# Fitting a minibinder to NADH-quinone oxidoreductase subunit C

How can a small protein cover a surface that mixes greasy side chains, charged groups and a strand's exposed backbone? It has to bury the nonpolar parts without stranding the polar ones. That was the problem posed by this site on NADH-quinone oxidoreductase subunit C, from Bacteroidota.

The target sequence: MIKQMEEIFRTEFSTDVLETTVLNHKRMVVKIRPAALLEIVNFLTEDRRYRFIIASGVSHPEHFEILYHLSDDTKGYILSIQVELPAEKPEIESLANLVPAANWIEREIHDLFGITFLNHPNMVPLIASGNWGPDEHPYATQGRRGIVAGSAAEGSSSGQKENSRLRNINKDL

The starting 66-residue minibinder: MDDEVRILIAVIRQVLEQNGIDERDYDYKAWIEDGDEDDPDFLILRVEIVAKDILIVFVLPLERDN

The two are predicted to dock like this:
């Protein structure tokens, strides 16, 4: 049960863990101090054999969150590491030197939200599209872009593949 | 269904639940775009979700082998 990870975090990282939330027997969220990110992710990937899946960015009116989602593929666990960052000068250490897959994800989160990833090996715009430049961050805390519910929205890169993944997303959301 | 897509959907639902966003009380946009201008085979799936005054973004690399 993923709940056993709660005791491990309490034992190994007690001062770094702000909150734990067990969502079910296979899903857990651990909110941590941002300064502990590298140490905790290194522990999960190196000592506990978790695999980094993806990071997600959340823009709130007065702060940002990043969730780093990792999987124990043998048990089907998903463990999410949550950090909260201030709206003013949001900064967090980059995982890209520890977890190569984070490189491009962090570049996109930076482009969209304006979060600074410290010591990132290659911070260049990936998806700064439309009418904004490299210093414009459309999803900073100043408000939302219009997003329409339902089927996949128009105006993205047309003609791209992987429609089966899009169909599954649209089917379940 | 691809195992990575199943995990992504579970993660999306988890983040929605954490933010108190009930099923169907959000708008979303999902599409595929180029991940790297210099590599036309590197694609990403992006999901953007809006509910209340919260914006959530998920970005998944598209790999043909899992």

Every structure and binding change here came from computation, and none was observed in an experiment.

At the start, the binder's first helix lay against the target, and its third strand paired with the target's backbone at Gly57 and Ser59. Each step mutated the baseline, the best binder so far, and was compared with it.

## Step 1: R46I

With R46I, predicted affinity rose. Arg46, on the binder's second strand, had only grazed the target's Leu112, whereas isoleucine packed against the target's Glu108. That closer fit may explain the gain, although contacts changed elsewhere too. The mutation entered the baseline.

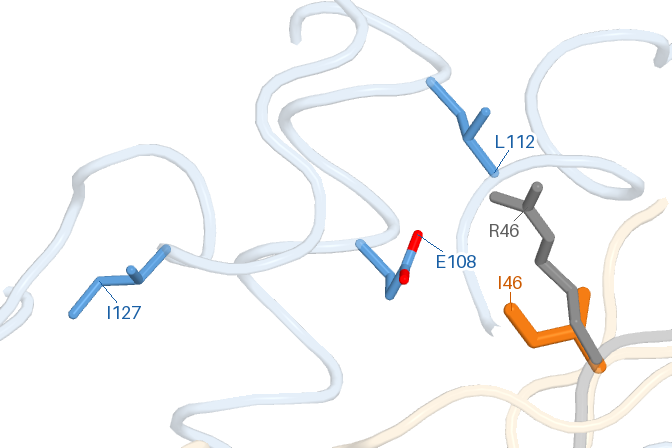
R46I near the target's Glu108, Leu112 and Ile127, with the old side chain gray, the new one orange and target residues blue. Each close-up shows one of several predicted models, with close polar atoms joined by dashes; only those that persist from model to model count as bonds in the text.

## Step 2: I9V

I9V left predicted affinity about level. The pose shifted, but valine rested on the target's Asp172 just as isoleucine had, so this helix position apparently could spare a carbon. The baseline kept Ile9.

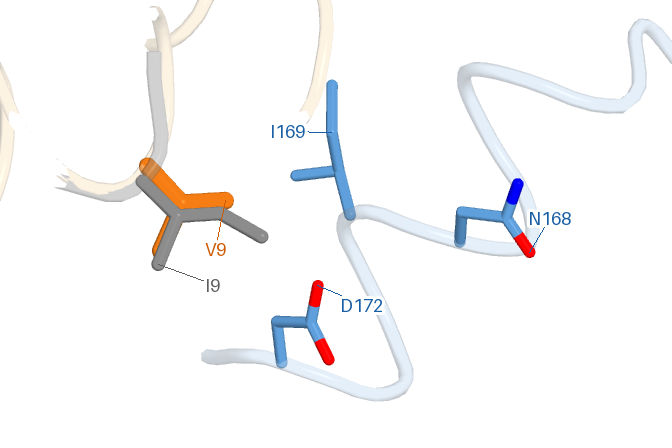
I9V beside the target's Asn168, Ile169 and Asp172.

## Step 3: I32V

I32V performed much like the baseline in silico. On the binder's first strand, the shorter side chain exchanged packing on the target's Asn163 for packing on Leu166. It seemed an even trade, and Ile32 stayed.

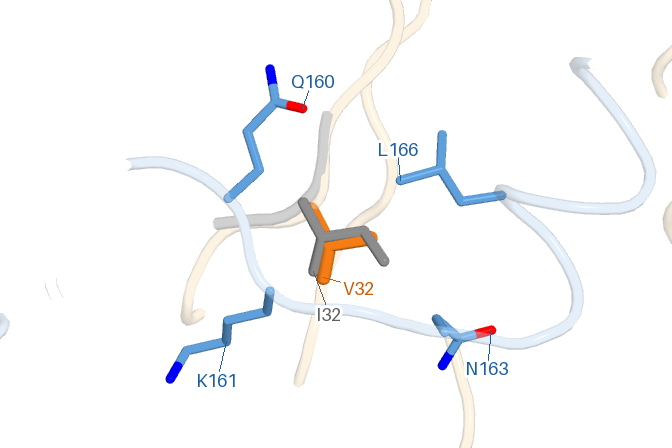
I32V with the target's Gln160, Lys161, Asn163 and Leu166.

## Step 4: F58R

F58R made predicted affinity fall steeply, and it was dropped. Phe58, on the binder's third strand, had covered the target's Ile54 and Ser56. With arginine, no reliable bound arrangement emerged. Burying a charge where an aromatic ring had fitted was plausibly too costly.

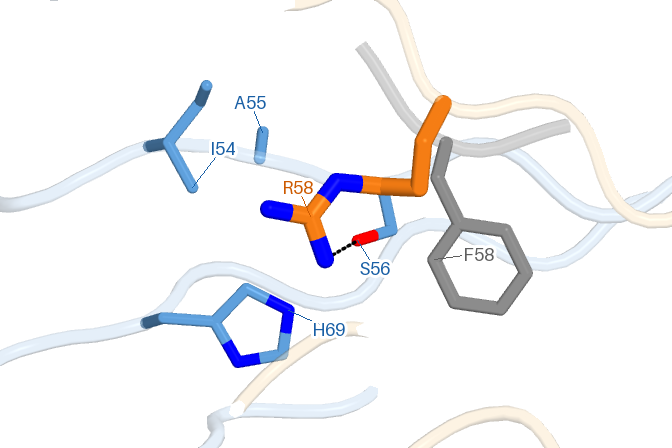
F58R against the target's Ile54, Ala55, Ser56 and His69.

## Step 5: E37Q

Predicted affinity hardly moved with E37Q. The binder's loop residue Glu37 had no persistent partner, and the neutral glutamine merely brushed the target's Arg107. The charge seemed to matter little here, and the baseline stood.

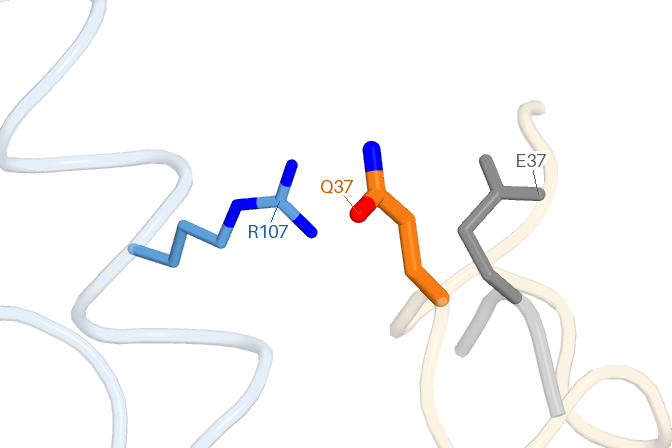
E37Q near the target's Arg107, with the old binder laid onto the new pose.

## Step 6: I7V

I7V neither outperformed nor underperformed the baseline in silico. Ile7, in the binder's helix, had packed on the target's Ile53 and Ile78, while valine only skimmed those residues and Ile54. New packing between the binder's Ile32 and the target's Leu166 may have compensated. Ile7 was retained.

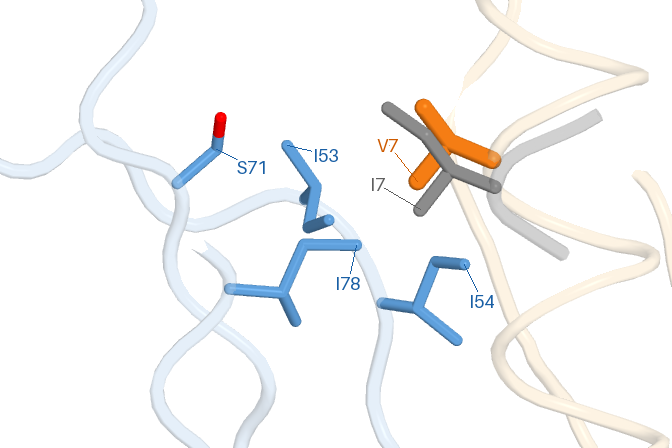
I7V facing the target's Ile53, Ile54, Ser71 and Ile78.

## Step 7: I12V and A51L

Together, I12V and A51L underperformed by a wide margin in silico. The binder's Ile12 had packed on the target's terminal Leu173, while Ala51, on its second strand, had no lasting target contact. The mutant could not be placed with confidence. Lost packing or crowding by the larger leucine could have been responsible, but neither was tested alone. Both mutations were discarded.

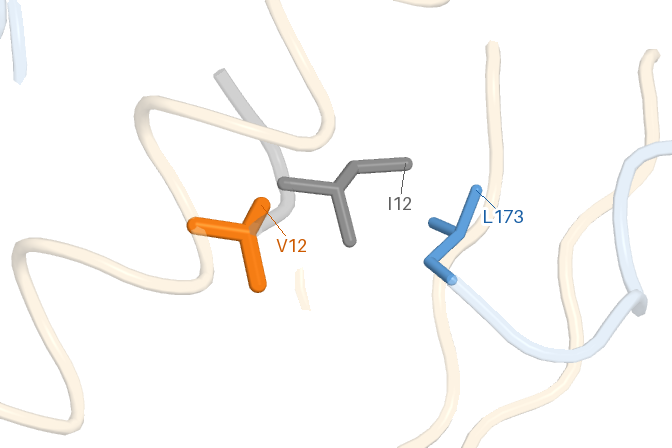
I12V next to the target's Leu173.

## Step 8: K52N and V57P

Predicted affinity fell sharply with K52N and V57P, and neither was kept. The binder's loop residue Lys52 had no regular partner. Val57, however, had made a backbone hydrogen bond with the target's Gly57 and packed on its Leu112, Phe113 and Tyr139.

The mutant gave no dependable pose. Proline lacks a backbone NH and fits poorly in strands, making it the likelier culprit, though the pair was never separated.

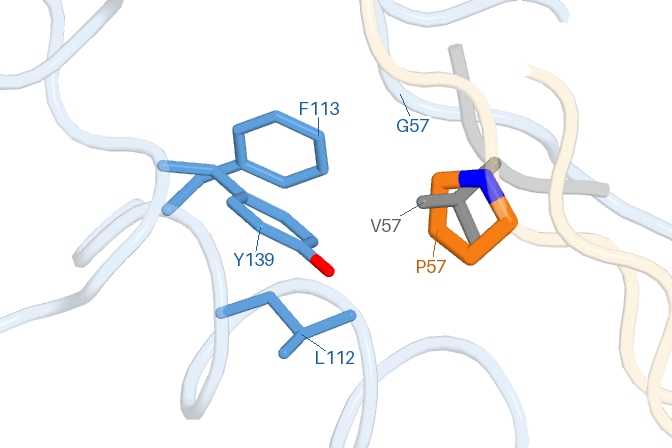
V57P among the target's Gly57, Leu112, Phe113 and Tyr139.

## Step 9: E33K and D53G

The combination of E33K and D53G outperformed the baseline in silico. Glu33, on the binder's first strand, had sat close to the target's Glu108, one negative charge beside another. Lysine packed against that glutamate and formed a salt bridge with it. In a binder loop, Asp53 had rested on the target's Pro61, whereas glycine only grazed Ser59.

Turning repulsion into attraction was an appealing explanation, but the pose also shifted, and glycine's flexibility may have contributed. Both mutations were carried forward.

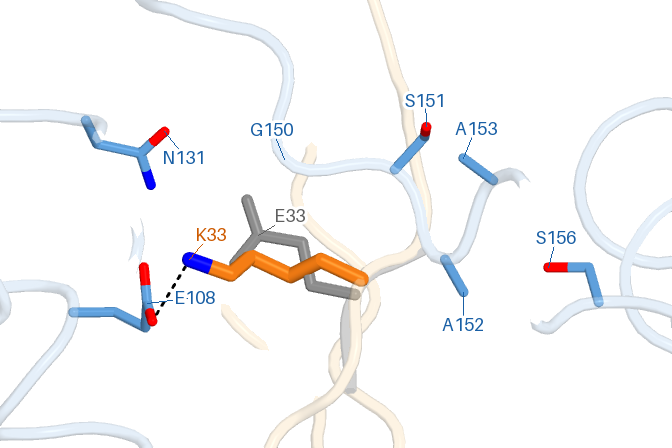
E33K with the target's Glu108, Asn131, Gly150, Ser151, Ala152, Ala153 and Ser156.

## Step 10: Q14R and V50A

Q14R with V50A brought a large fall in predicted affinity. Gln14, in the binder's helix, had packed on the target's Leu23 and hydrogen-bonded to Ser80. Arginine held no lasting contact, and the pose moved. Binder position 50 had no stable target partner before or after.

Losing the glutamine's polar fit probably hurt, although alanine might also have loosened the binder's own fold. The baseline was left alone.

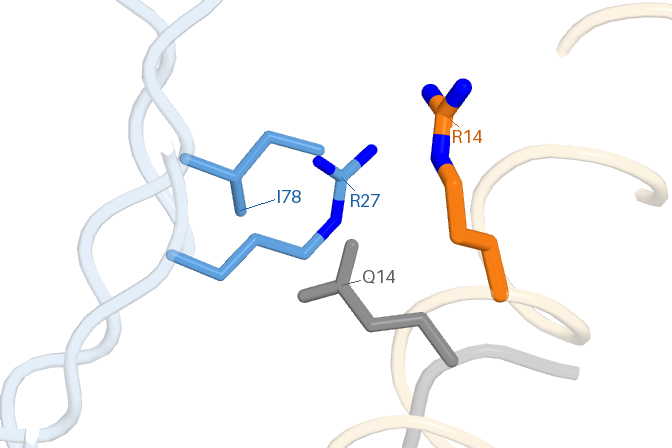
Q14R near the target's Arg27 and Ile78, with the old binder laid onto the new pose.

## Step 11: N19Y

N19Y raised predicted affinity. Asn19, in the binder's helix, had scarcely reached the target's Val58 and His60. Tyrosine packed on Val58 and hydrogen-bonded to the target's Glu65, so its ring and hydroxyl seemed to suit this mixed patch.

The pose also shifted, with the binder's Val5, Leu8 and Ile9 gaining contact with the target's Ile169 while some other packing was lost. Tyr19 joined the baseline.

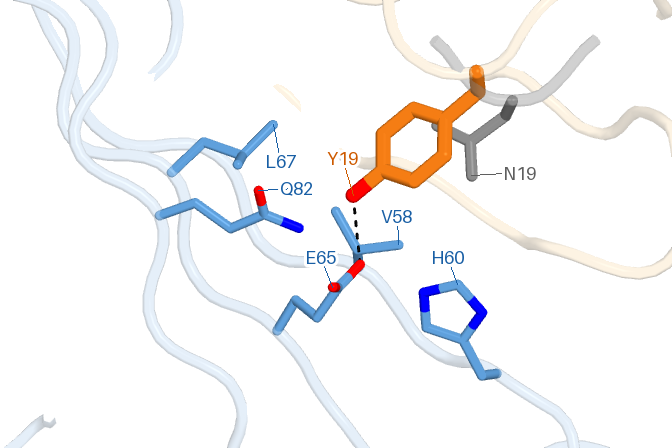
N19Y amid the target's Val58, His60, Glu65, Leu67 and Gln82.

## Step 12: I46K

I46K roughly matched the baseline in silico. Like isoleucine, lysine packed on the target's Glu108, and it added a salt bridge. The cost of shedding water from the charges may have offset that attraction.

Both residues made packing that the original arginine had lacked, suggesting that fit mattered more than charge at this binder position. Ile46 remained.

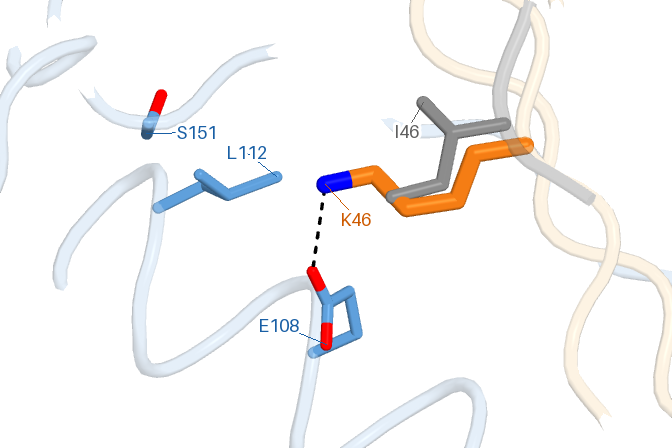
I46K beside the target's Glu108, Leu112 and Ser151.

## Step 13: D2E

D2E produced no clear change in predicted affinity. Asp2, early in the binder's helix, had only a glancing contact with the target's Asn168, and the longer glutamate found no steady partner. Little seemed to be at stake, and Asp2 stayed.

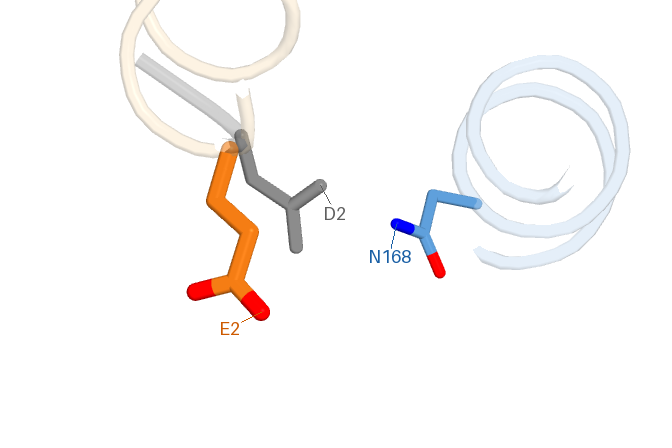
D2E near the target's Asn168.

## Step 14: Q18R

Predicted affinity held about steady with Q18R. The binder's Gln18 had packed on the target's Val29 and Leu67 and hydrogen-bonded to Gln82. Arginine kept the Val29 and Gln82 contacts and added a salt bridge to the target's Glu19, but gave up Leu67. Gains and losses apparently balanced, and the mutation was not adopted.

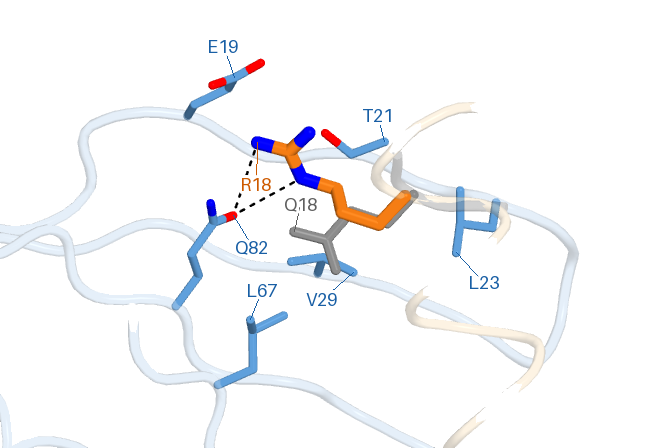
Q18R with the target's Glu19, Thr21, Leu23, Val29, Leu67 and Gln82.

## Step 15: E17R

E17R came out even with the baseline in silico. At this position in the binder's helix, glutamate and arginine both packed on the target's Leu23. The contact probably relied on their carbon stems, whichever charge they carried. Glu17 was kept.

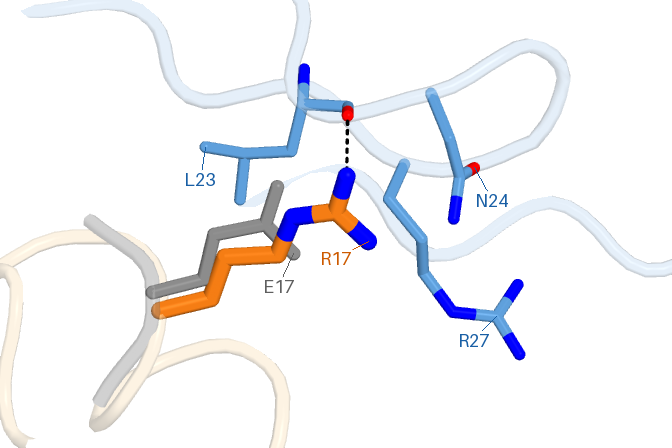
E17R alongside the target's Leu23, Asn24 and Arg27.

## Step 16: L43S

With L43S, predicted affinity was essentially unchanged. Leu43, on the binder's second strand, had lightly touched the target's Asn163, while serine hydrogen-bonded to the target's Glu162. Such a bond may do little more than replace one to water. The baseline kept Leu43.

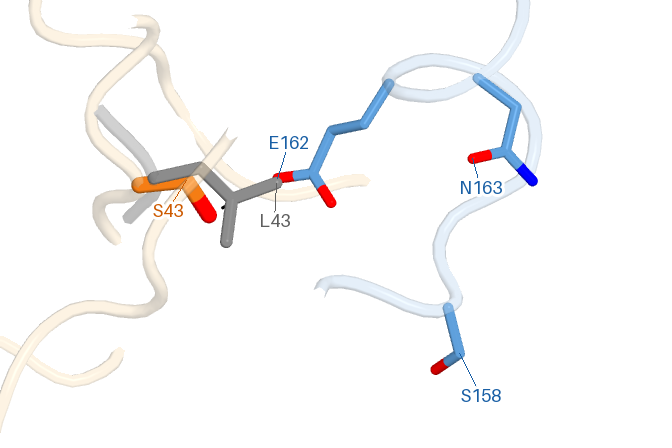
L43S near the target's Ser158, Glu162 and Asn163.

## The resulting design

The best design came from step 11 and carried N19Y, E33K, R46I and D53G. It far outperformed the starting binder in silico, with a confidently modelled interface.

Its sequence: MDDEVRILIAVIRQVLEQYGIDERDYDYKAWIKDGDEDDPDFLILIVEIVAKGILIVFVLPLERDN

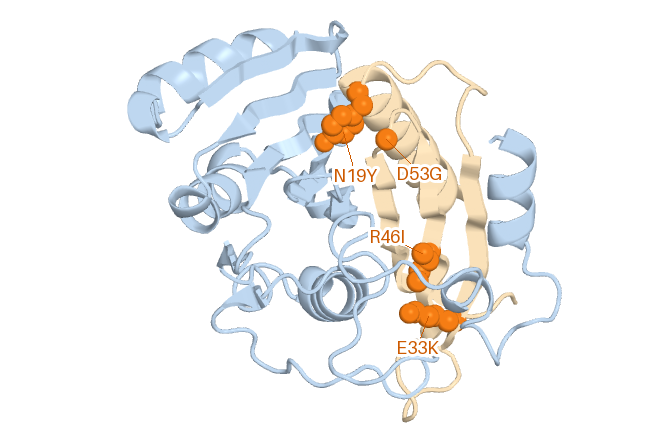
The whole final complex, with the target pale blue, the binder pale orange and side chains that differ from the start as orange spheres.

## What this target wanted

The predictions favored an intact binder strand, with Leu55 and Val57 pairing with the target's backbone at Ser59 and Gly57 and packing on its Phe113 and Tyr139. Beside them, the binder's aromatic Phe58 covered the target's Ile54 and Ser56.

Along the binder's helix, they favored nonpolar residues facing the target's Ile53, Ile169 and Leu173, glutamine at position 14 for hydrogen bonding, and tyrosine at 19 to span the target's Val58 and Glu65. Around the target's Glu108, they favored a binder side chain at 46 that packed, either isoleucine or lysine, and lysine at 33, tested only alongside Gly53.

They argued against arginine at binder position 58 and, less certainly because these came in pairs, against proline at 57, arginine at 14, and valine at 12 with leucine at 51. Binder positions 2, 7, 9, 17, 18, 32, 37 and 43 tolerated the substitutions tried, and an extra salt bridge or hydrogen bond was no guarantee of higher predicted affinity.